# Designing an antibody Fv against a DUF6980 domain-containing protein

Target sequence: MNKHCCRDMEDAITLDCDQHIDVLECPDVLVSYIPKFDEYGLIIHDGGSSSLEIRFCPWCGSKLPESKREAWFGRLEELGFDDPSEQNIPEEFESDAWYRNT

Starting Fv, with heavy and light chains each numbered sequentially: VH: QVQLVQSGAEVKKPGASVKVSCKASGYQYTNQVMNWMRQAPGQGLEWMGWIYHYNDLDTYADKFQGRVTFTLDTSISTAYMELSRLRSDDTAVYYCARYGPRRPYRALAYWGQGTLVTVSS VL: DVVMTQSPLSLPVTLGQPASISCRSSQSLLYSFGINDLHWYLQKPGQSPQLLIYLASNRYSGVPDRFSGSGSGTDFTLKISRVEAEDVGVYYCMQDRHRQATFGQGTKLEIK

Co-folded model of the target and the binder:
């Protein structure tokens, strides 16, 4: 099955850049996809890693999945991880594996 | 000048796995989408999917979902395609290919030389 | 999946004469600003495919001007104004407008 809603979205999240090793430093890259949260965002190019979640594709108008960010923290808390940034969390939580096929 | 060099021919038995490599040169970064295709003997071209380095984004054609895995080792500019649970109808030449240098087109301008994978008992 | 149908599948051509290959898509390949996401490749005997035409009508670098592409939406044509011996091979159209890229069956061009 197609993972992303349309070709324009696919192109935006896979933009080629031969000027920057870190994609977030490339000013032409405007949209991010974060697989562990199933989250689409508009990148804020302020020197950090900030983005603004979007709920609809700006090209095809399809509704995008709701970010799993809150569920991610909730599941880790249930497993005893209340500070994931400081803890060694299960590897499946660093990708879409923790919610794939559920 | 961009060149894609693939690993050598493979002979496999049904049920095994094969991993084909595709090394890029003439290009400093592997920040490009790498496409994979195959071509069975006497048949046409078939798209298998692509991989992108950032966030390990990938897409697989429905026919191969669950049997194919794409990986990338950016430290050596090499992409890999692994196909598991091989069947005799997986006998084909496998190609890696990359888009041309300019947006907005996704035409496959650079192709590897192909890797023949033969699946037989 | 988008089905790409080529015609003819076999094309014997007299050296020096024109050739024409048709490609029909089961869905429109037309996108913004008149762009059609249709590409043509040539696979010469024993070689990897090589890009000839991108976005329906643009010749890729190094492709002779005797090759031209035209069409829009669902109907596309590749033309060779004067066939040369080096043009022998299998021609494929490919769409990438829709998520799962698909190729036509191929048209085998031979000198008769």
């Amino acid at each position: 099955m197609n993972k992303h809603c349309c070709r324009d979205m696919e192109d935006a999240i896979t933009l080629d850049c031969d000027q920057h090793i870190d994609v977030l430093e490339c000013p032409d890259v405007l949209v991010s996809y974060i697989p562990k949260f199933d989250e689409y965002g508009l990148i804020i190019h302020d020197g950090g890693s900030s983005s603004l979640e979007i709920r609809f594709c700006p090209w095809c108008g399809s509704k995008l999945p709701e970010s799993k960010r809150e569920a991610w923290f909730g599941r880790l808390e249930e497993l005893g991880f209340d500070d994931p940034s400081e803890q060694n969390i299960p590897e499946e939580f660093e990708s879409d594996a923790w919610y794939r096929n559920t | 000048q961009v060149q894609l060099v693939q690993s050598g021919a493979e002979v496999k038995k049904p049920g095994a796995s094969v991993k084909v490599s595709c090394k890029a040169s003439g290009y400093q970064y592997t920040n490009q989408v790498m496409n994979w295709m195959r071509q069975a003997p006497g048949q046409g071209l078939e798209w298998m999917g692509w991989i992108y380095h950032y966030n390990d984004l990938d897409t697989y054609a429905d026919k191969f979902q669950g049997r194919v895995t794409f990986t990338l080792d950016t430290s050596i500019s090499t992409a890999y395609m692994e196909l598991s649970r091989l069947r005799s109808d997986d006998t084909a030449v496998y190609y890696c290919a990359r888009y041309g240098p300019r947006r907005p087109y996704r035409a496959l301008a650079y192709w590897g030389q192909g890797t023949l994978v033969t699946v037989s008992s | 999946d988008v089905v790409m149908t080529q015609s003819p599948l076999s094309l014997p051509v007299t050296l020096g004469q024109p050739a024409s290959i048709s490609c029909r898509s089961s869905q429109s390949l037309l996108y913004s600003f008149g762009i059609n996401d249709l590409h043509w490749y040539l696979q010469k005997p024993g070689q990897s495919p090589q890009l000839l035409i991108y976005l329906a009508s643009n010749r890729y670098s190094g492709v002779p001007d005797r090759f031209s592409g035209s069409g829009s939406g669902t109907d596309f044509t590749l033309k060779i104004s004067r066939v040369e011996a080096e043009d022998v091979g299998v021609y494929y159209c490919m769409q990438d407008r829709h998520r799962q890229a698909t190729f036509g069956q191929g048209t085998k061009l031979e000198i008769k």

Every structure and every effect on binding here is a computational prediction, not a measurement.

## 1. Heavy Q32→R / heavy R106→Q

Predicted effect on affinity, heavy Q32→R / R106→Q: strongly detrimental. In the starting design, heavy Q32 (CDR-H1) rests against target D16, and heavy R106 (CDR-H3) forms a salt bridge with target D11. Glutamine cannot supply that charge, which may explain the loss, but the mutant cannot be placed reliably and either change could be responsible.

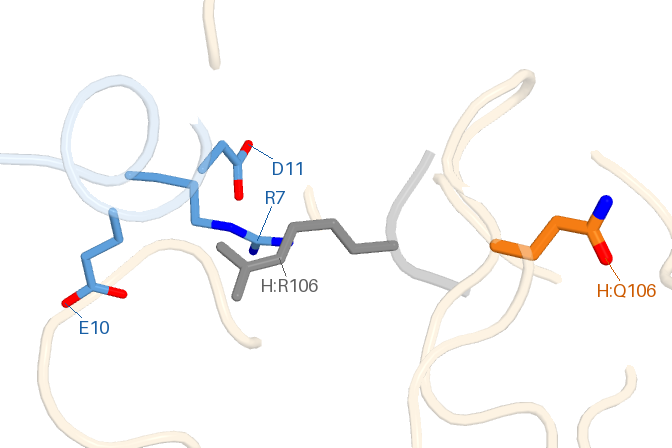
Heavy R106→Q near target R7, E10 and D11, with the old side chain gray, the new one orange and target residues blue. In every panel, a dashed line is a polar contact in that particular model; a bond that most other predictions lack is treated as absent in the text.

## 2. Heavy Y54→V / light R99→K

Status of heavy Y54→V / light R99→K: predicted affinity diminished versus the running best, still the starting design. Heavy Y54 (CDR-H2) covers hydrophobic target V23 and L24. Light R99 (CDR-L3) pairs with target E10 and hydrogen-bonds to target N2 and the H4 backbone. The mutant's pose is uncertain, but valine offers less surface and lysine fewer hydrogen-bond donors.

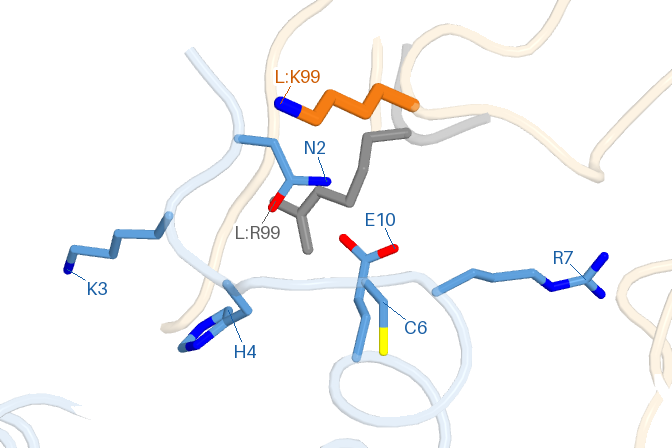
Light R99→K with target N2, K3, H4, C6, R7 and E10.

## 3. Heavy Y52→L / light R99→Q

Provided heavy Y52→L / light R99→Q is present, the binder's hold is predicted to loosen. Heavy Y52 (CDR-H2) lies against target T14 and hydrogen-bonds to the target L15 backbone. Leucine lacks its hydroxyl, and glutamine cannot form the salt bridge to target E10. With no dependable pose, both explanations remain inferences.

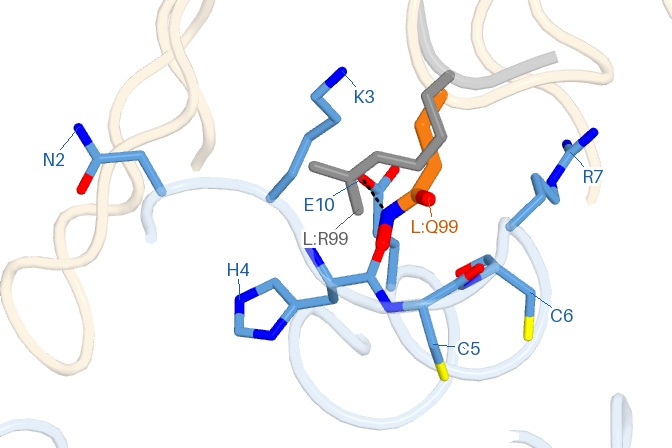
Light R99→Q with target N2 through R7, and E10.

## 4. Light R99→W

Predicted effect on affinity, light R99→W: beneficial. Tryptophan gives up arginine's polar network, including the salt bridge to target E10, and settles against target M1 and N2. Elsewhere, heavy L57 reaches target P35 and heavy R106 meets target E10. A broad ring apparently suits the target's N-terminus better than a charge does. This mutant becomes the running best.

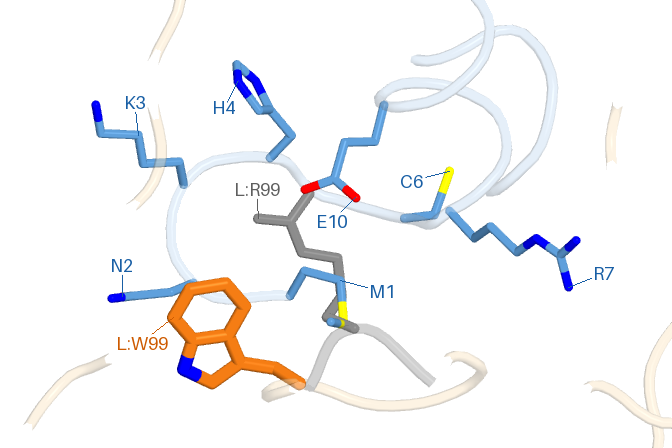
Light R99→W among target residues including M1, N2, H4 and E10.

## 5. Heavy L57→D / light R97→L

Status of heavy L57→D / light R97→L: predicted affinity improved over the running best. Heavy L57 (CDR-H2) touches target I13, Y33 and P35. Aspartate lets go of I13 but adds a salt bridge to target K3 and a hydrogen bond to target H4. Light R97 (CDR-L3) only grazes target R7, whereas leucine packs against it without charge repulsion.

Heavy Y54 also gains a hydrogen bond to target D22, while heavy Y29 leaves target Q19 through I21. Better charge matching at either changed site could explain the gain, and both changes carry forward.

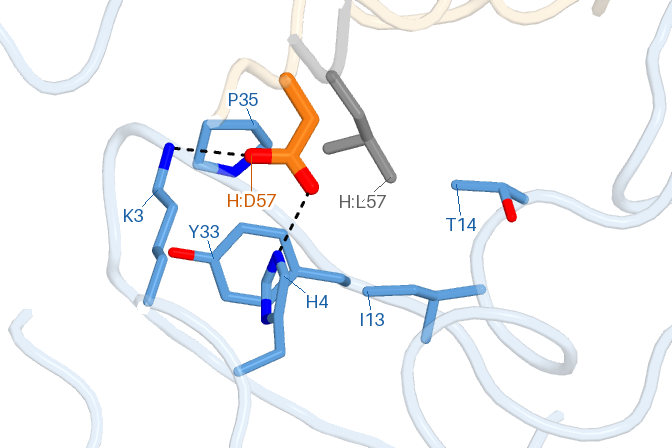
Heavy L57→D with target K3, H4, I13, T14, Y33 and P35.

## 6. Heavy W50→L / heavy D58→Y

With heavy W50→L / D58→Y in CDR-H2, the hold is expected to loosen sharply. Heavy W50 spans target H4, E10 and T14. Heavy D58 forms salt bridges with target K3 and R100, although it also lies near acidic target D96. No reliable pose emerges, and the lost ring, the lost charge or both may be responsible.

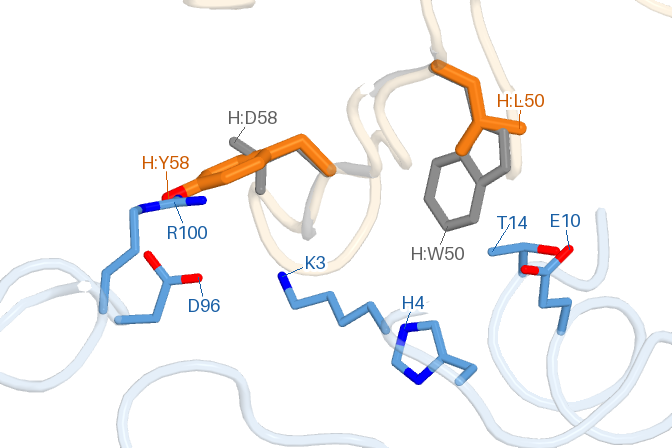
Heavy W50→L / D58→Y laid onto the earlier pose, with target K3, H4, E10, T14, D96 and R100.

## 7. Heavy N31→H

Effect on affinity, heavy N31→H: none expected. Both side chains touch target V23 from CDR-H1, and histidine adds a hydrogen bond to the target I21 backbone. That bond may merely replace one to water. The running best keeps asparagine.

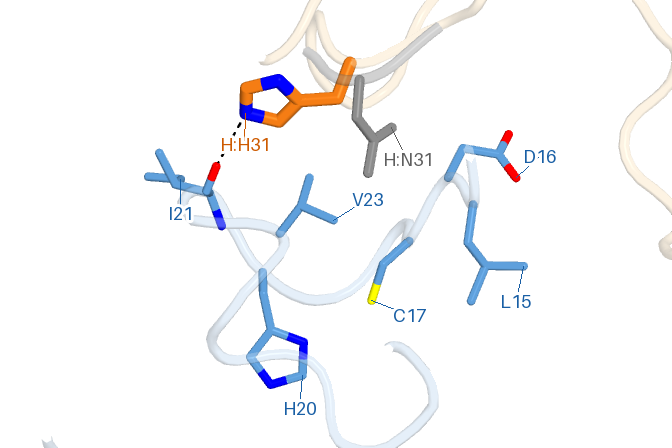
Heavy N31→H with target L15, D16, C17, H20, I21 and V23.

## 8. Heavy V33→Y / heavy W50→R

Status of heavy V33→Y / W50→R: predicted affinity greatly diminished versus the running best. Heavy V33 (CDR-H1) and W50 both press on target T14. Tyrosine may crowd that spot, while arginine replaces a flat ring with a flexible, charged chain. The pose is unresolved. Both mutants lacking heavy W50 fare badly, though neither isolates it.

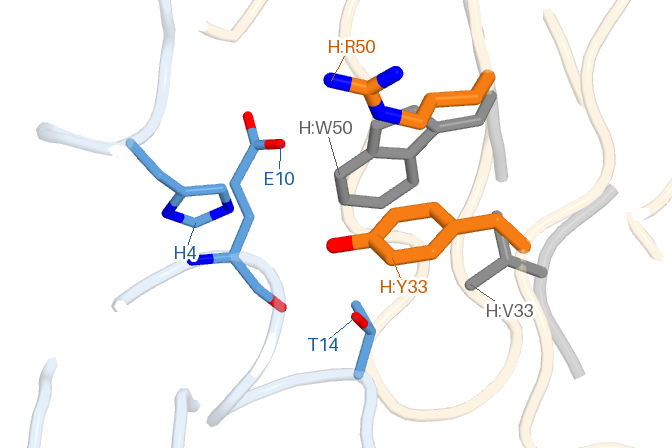
Heavy V33→Y / W50→R laid onto the earlier pose, with target H4, E10 and T14.

## 9. Heavy Y52→F / heavy D57→H

Provided heavy Y52→F / D57→H is present, the modelled hold loosens greatly. Phenylalanine keeps the ring but lacks the hydroxyl for bonding to the target L15 backbone. Histidine removes the negative charge facing target K3. Either loss could matter, and the mutant's placement is too uncertain to show new contacts.

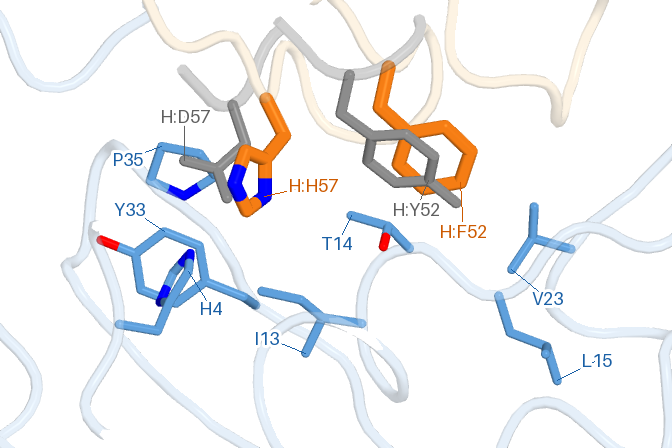
Heavy Y52→F / D57→H with target H4, I13, T14, L15, V23, Y33 and P35.

## 10. Light W99→S

Predicted effect on affinity, light W99→S: strongly detrimental. In the running best, tryptophan covers target M1 and N2 and hydrogen-bonds to N2, whereas serine only touches N2. Since tryptophan also outperforms arginine, its large aromatic surface is probably what counts.

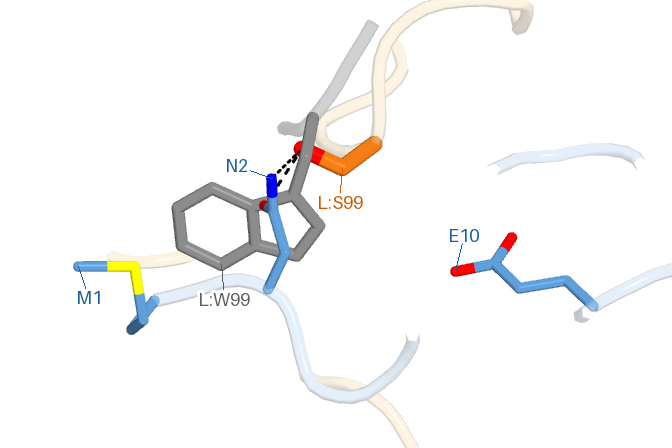
Light W99→S with target M1, N2 and E10.

## 11. Heavy Y54→R

Status of heavy Y54→R: computed affinity diminished versus the running best. Tyrosine hydrogen-bonds to target D22 and covers target V23 and L24. Arginine keeps only the V23 contact and forms no salt bridge with D22. This patch seems to prefer a ring with a polar tip, and a nearby opposite charge does not guarantee pairing.

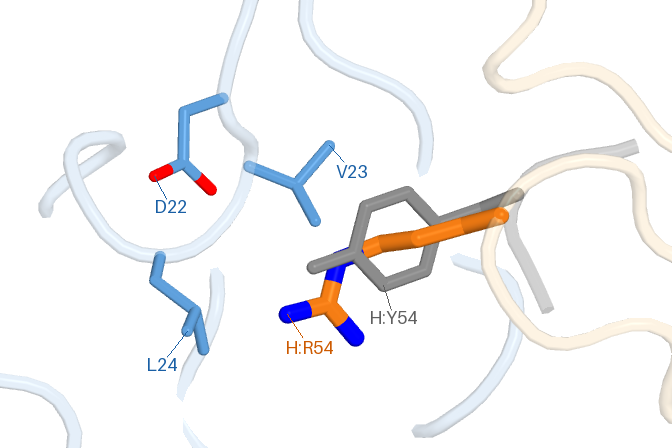
Heavy Y54→R with target D22, V23 and L24.

## 12. Heavy R102→S / light S32→R

Provided heavy R102→S / light S32→R is present, the hold is predicted to tighten. Light S32 (CDR-L1) scarcely reaches target D8, while the longer arginine lies against it and forms a salt bridge. Heavy position 102 (CDR-H3) has no lasting target contact before or after. The bridge is a plausible cause, but an indirect effect of the serine cannot be excluded. Both changes join the running best.

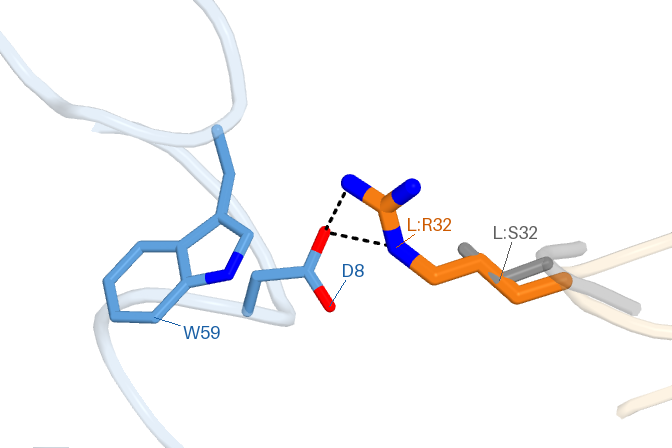
Light S32→R with target D8 and W59.

## 13. Heavy N31→Q / heavy D57→L

Predicted effect on affinity, heavy N31→Q / D57→L: detrimental. Glutamine shifts a hydrogen bond from the backbone of target H20 to that of I21. Leucine regains target I13 and P35 but gives up the polar bonds to target K3 and H4, and heavy Y54 loses its bond to target D22. A new salt bridge from heavy R103 to target D16 apparently does not compensate. Like mutant 5, this suggests a preference for heavy D57 without isolating it.

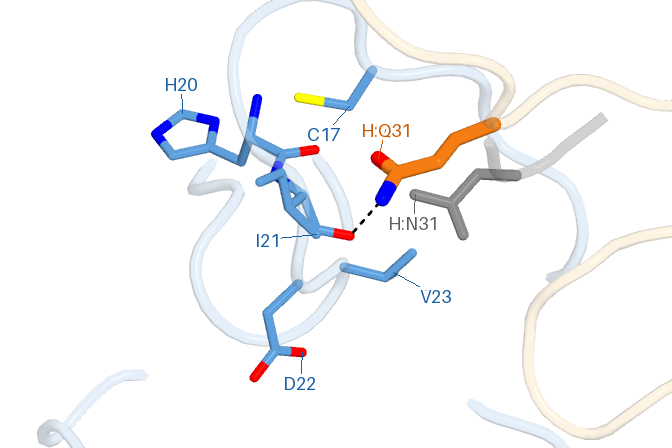
Heavy N31→Q with target C17, H20, I21, D22 and V23.

## 14. Heavy R106→E

Status of heavy R106→E: predicted affinity far below the running best. Despite lying beside target R7, arginine now forms salt bridges with target E10 and D11. Glutamate yields no trustworthy pose. Lost bridges and repulsion from those acids probably outweigh any attraction to R7, consistent with the removal of this charge in mutant 1.

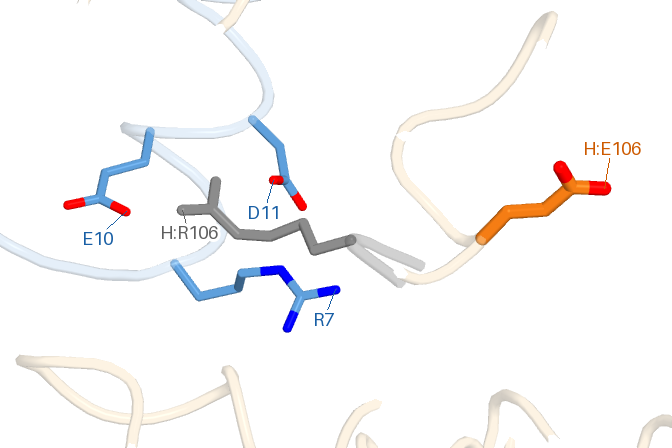
Heavy R106→E laid onto the earlier pose, with target R7, E10 and D11.

## 15. Heavy V33→L / heavy Y99→R

With heavy V33→L / Y99→R, the hold is expected to loosen. Leucine stays against target T14, and its backbone bonds to target D16. Heavy Y99 (CDR-H3) has no persistent target contact, while arginine forms salt bridges with target D11 and D16 and bonds to the T14 backbone. These added contacts do not explain the decline.

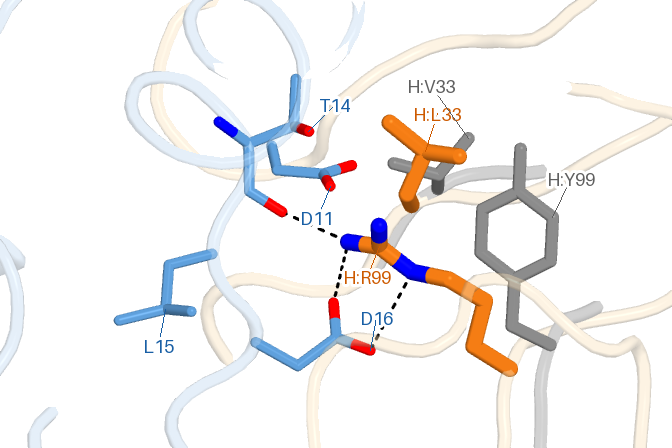
Heavy V33→L / Y99→R with target D11, T14, L15 and D16.

## 16. Heavy T30→D

Effect on affinity, heavy T30→D: none expected. This CDR-H1 threonine only brushes target C17, and aspartate makes no stable contact, so the position appears peripheral. Heavy Y29 and Q32 pick up target H20 and D16, respectively, without evident benefit. The change is not kept.

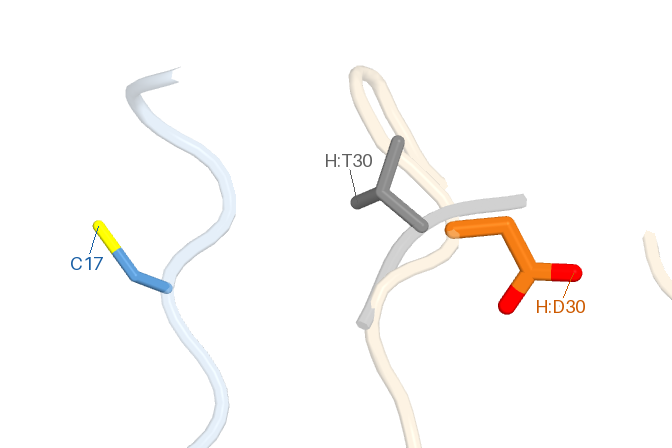
Heavy T30→D with target C17.

## 17. Heavy T30→D / heavy N31→H

Status of heavy T30→D / N31→H: predicted affinity roughly retained from the running best. Aspartate again finds no steady partner. Where asparagine bonds to the target H20 backbone, histidine also bonds to the backbones of target C17 and I21 and touches I21 and V23. As in mutant 7, richer contacts bring no clear gain, and neither change is kept.

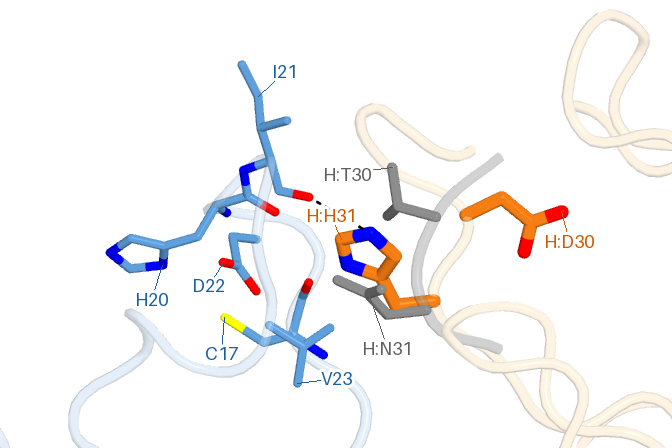
Heavy T30→D / N31→H with target C17, H20, I21, D22 and V23.

## What this target wants from a binder

The overall best is mutant 12, carrying heavy L57→D / R102→S and light S32→R / R97→L / R99→W. It is predicted to bind far better than the start, and its interface is modelled with moderate confidence.

Final sequence: VH: QVQLVQSGAEVKKPGASVKVSCKASGYQYTNQVMNWMRQAPGQGLEWMGWIYHYNDDDTYADKFQGRVTFTLDTSISTAYMELSRLRSDDTAVYYCARYGPSRPYRALAYWGQGTLVTVSS VL: DVVMTQSPLSLPVTLGQPASISCRSSQSLLYRFGINDLHWYLQKPGQSPQLLIYLASNRYSGVPDRFSGSGSGTDFTLKISRVEAEDVGVYYCMQDLHWQATFGQGTKLEIK

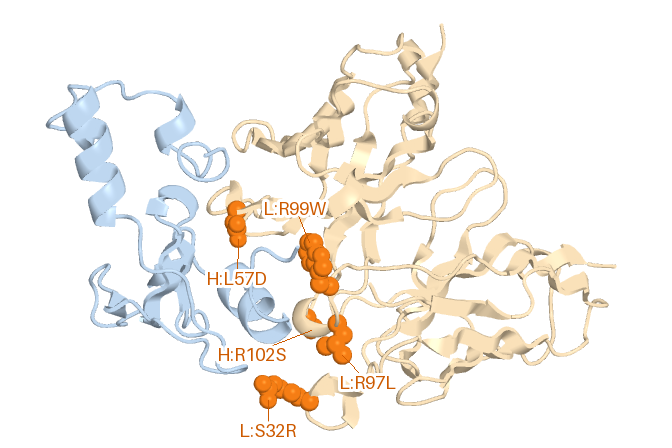
The whole final complex, with the target pale blue, the binder pale orange and side chains that differ from the start as orange spheres.

The clearest lessons come from single changes. The predictions favor a large aromatic at light 99 against target M1 and N2, a positive side chain at heavy 106 facing target E10 and D11, and tyrosine at heavy 54 beside target D22 and V23.

With less certainty, paired changes favor aspartates at heavy 57 and 58 near target K3, arginine at light 32 facing target D8, and an uncharged leucine at light 97 against target R7. Around target T14, they favor keeping compact heavy V33 and aromatic heavy W50 and Y52, including the hydroxyl that reaches the target L15 backbone.

The predictions argue against shrinking light W99, reversing the charge of heavy R106, or exchanging the CDR-H2 aromatics for aliphatic or charged side chains. Heavy T30→D and N31→H are tolerated but offer little, and extra hydrogen bonds or salt bridges do not by themselves ensure better predicted affinity.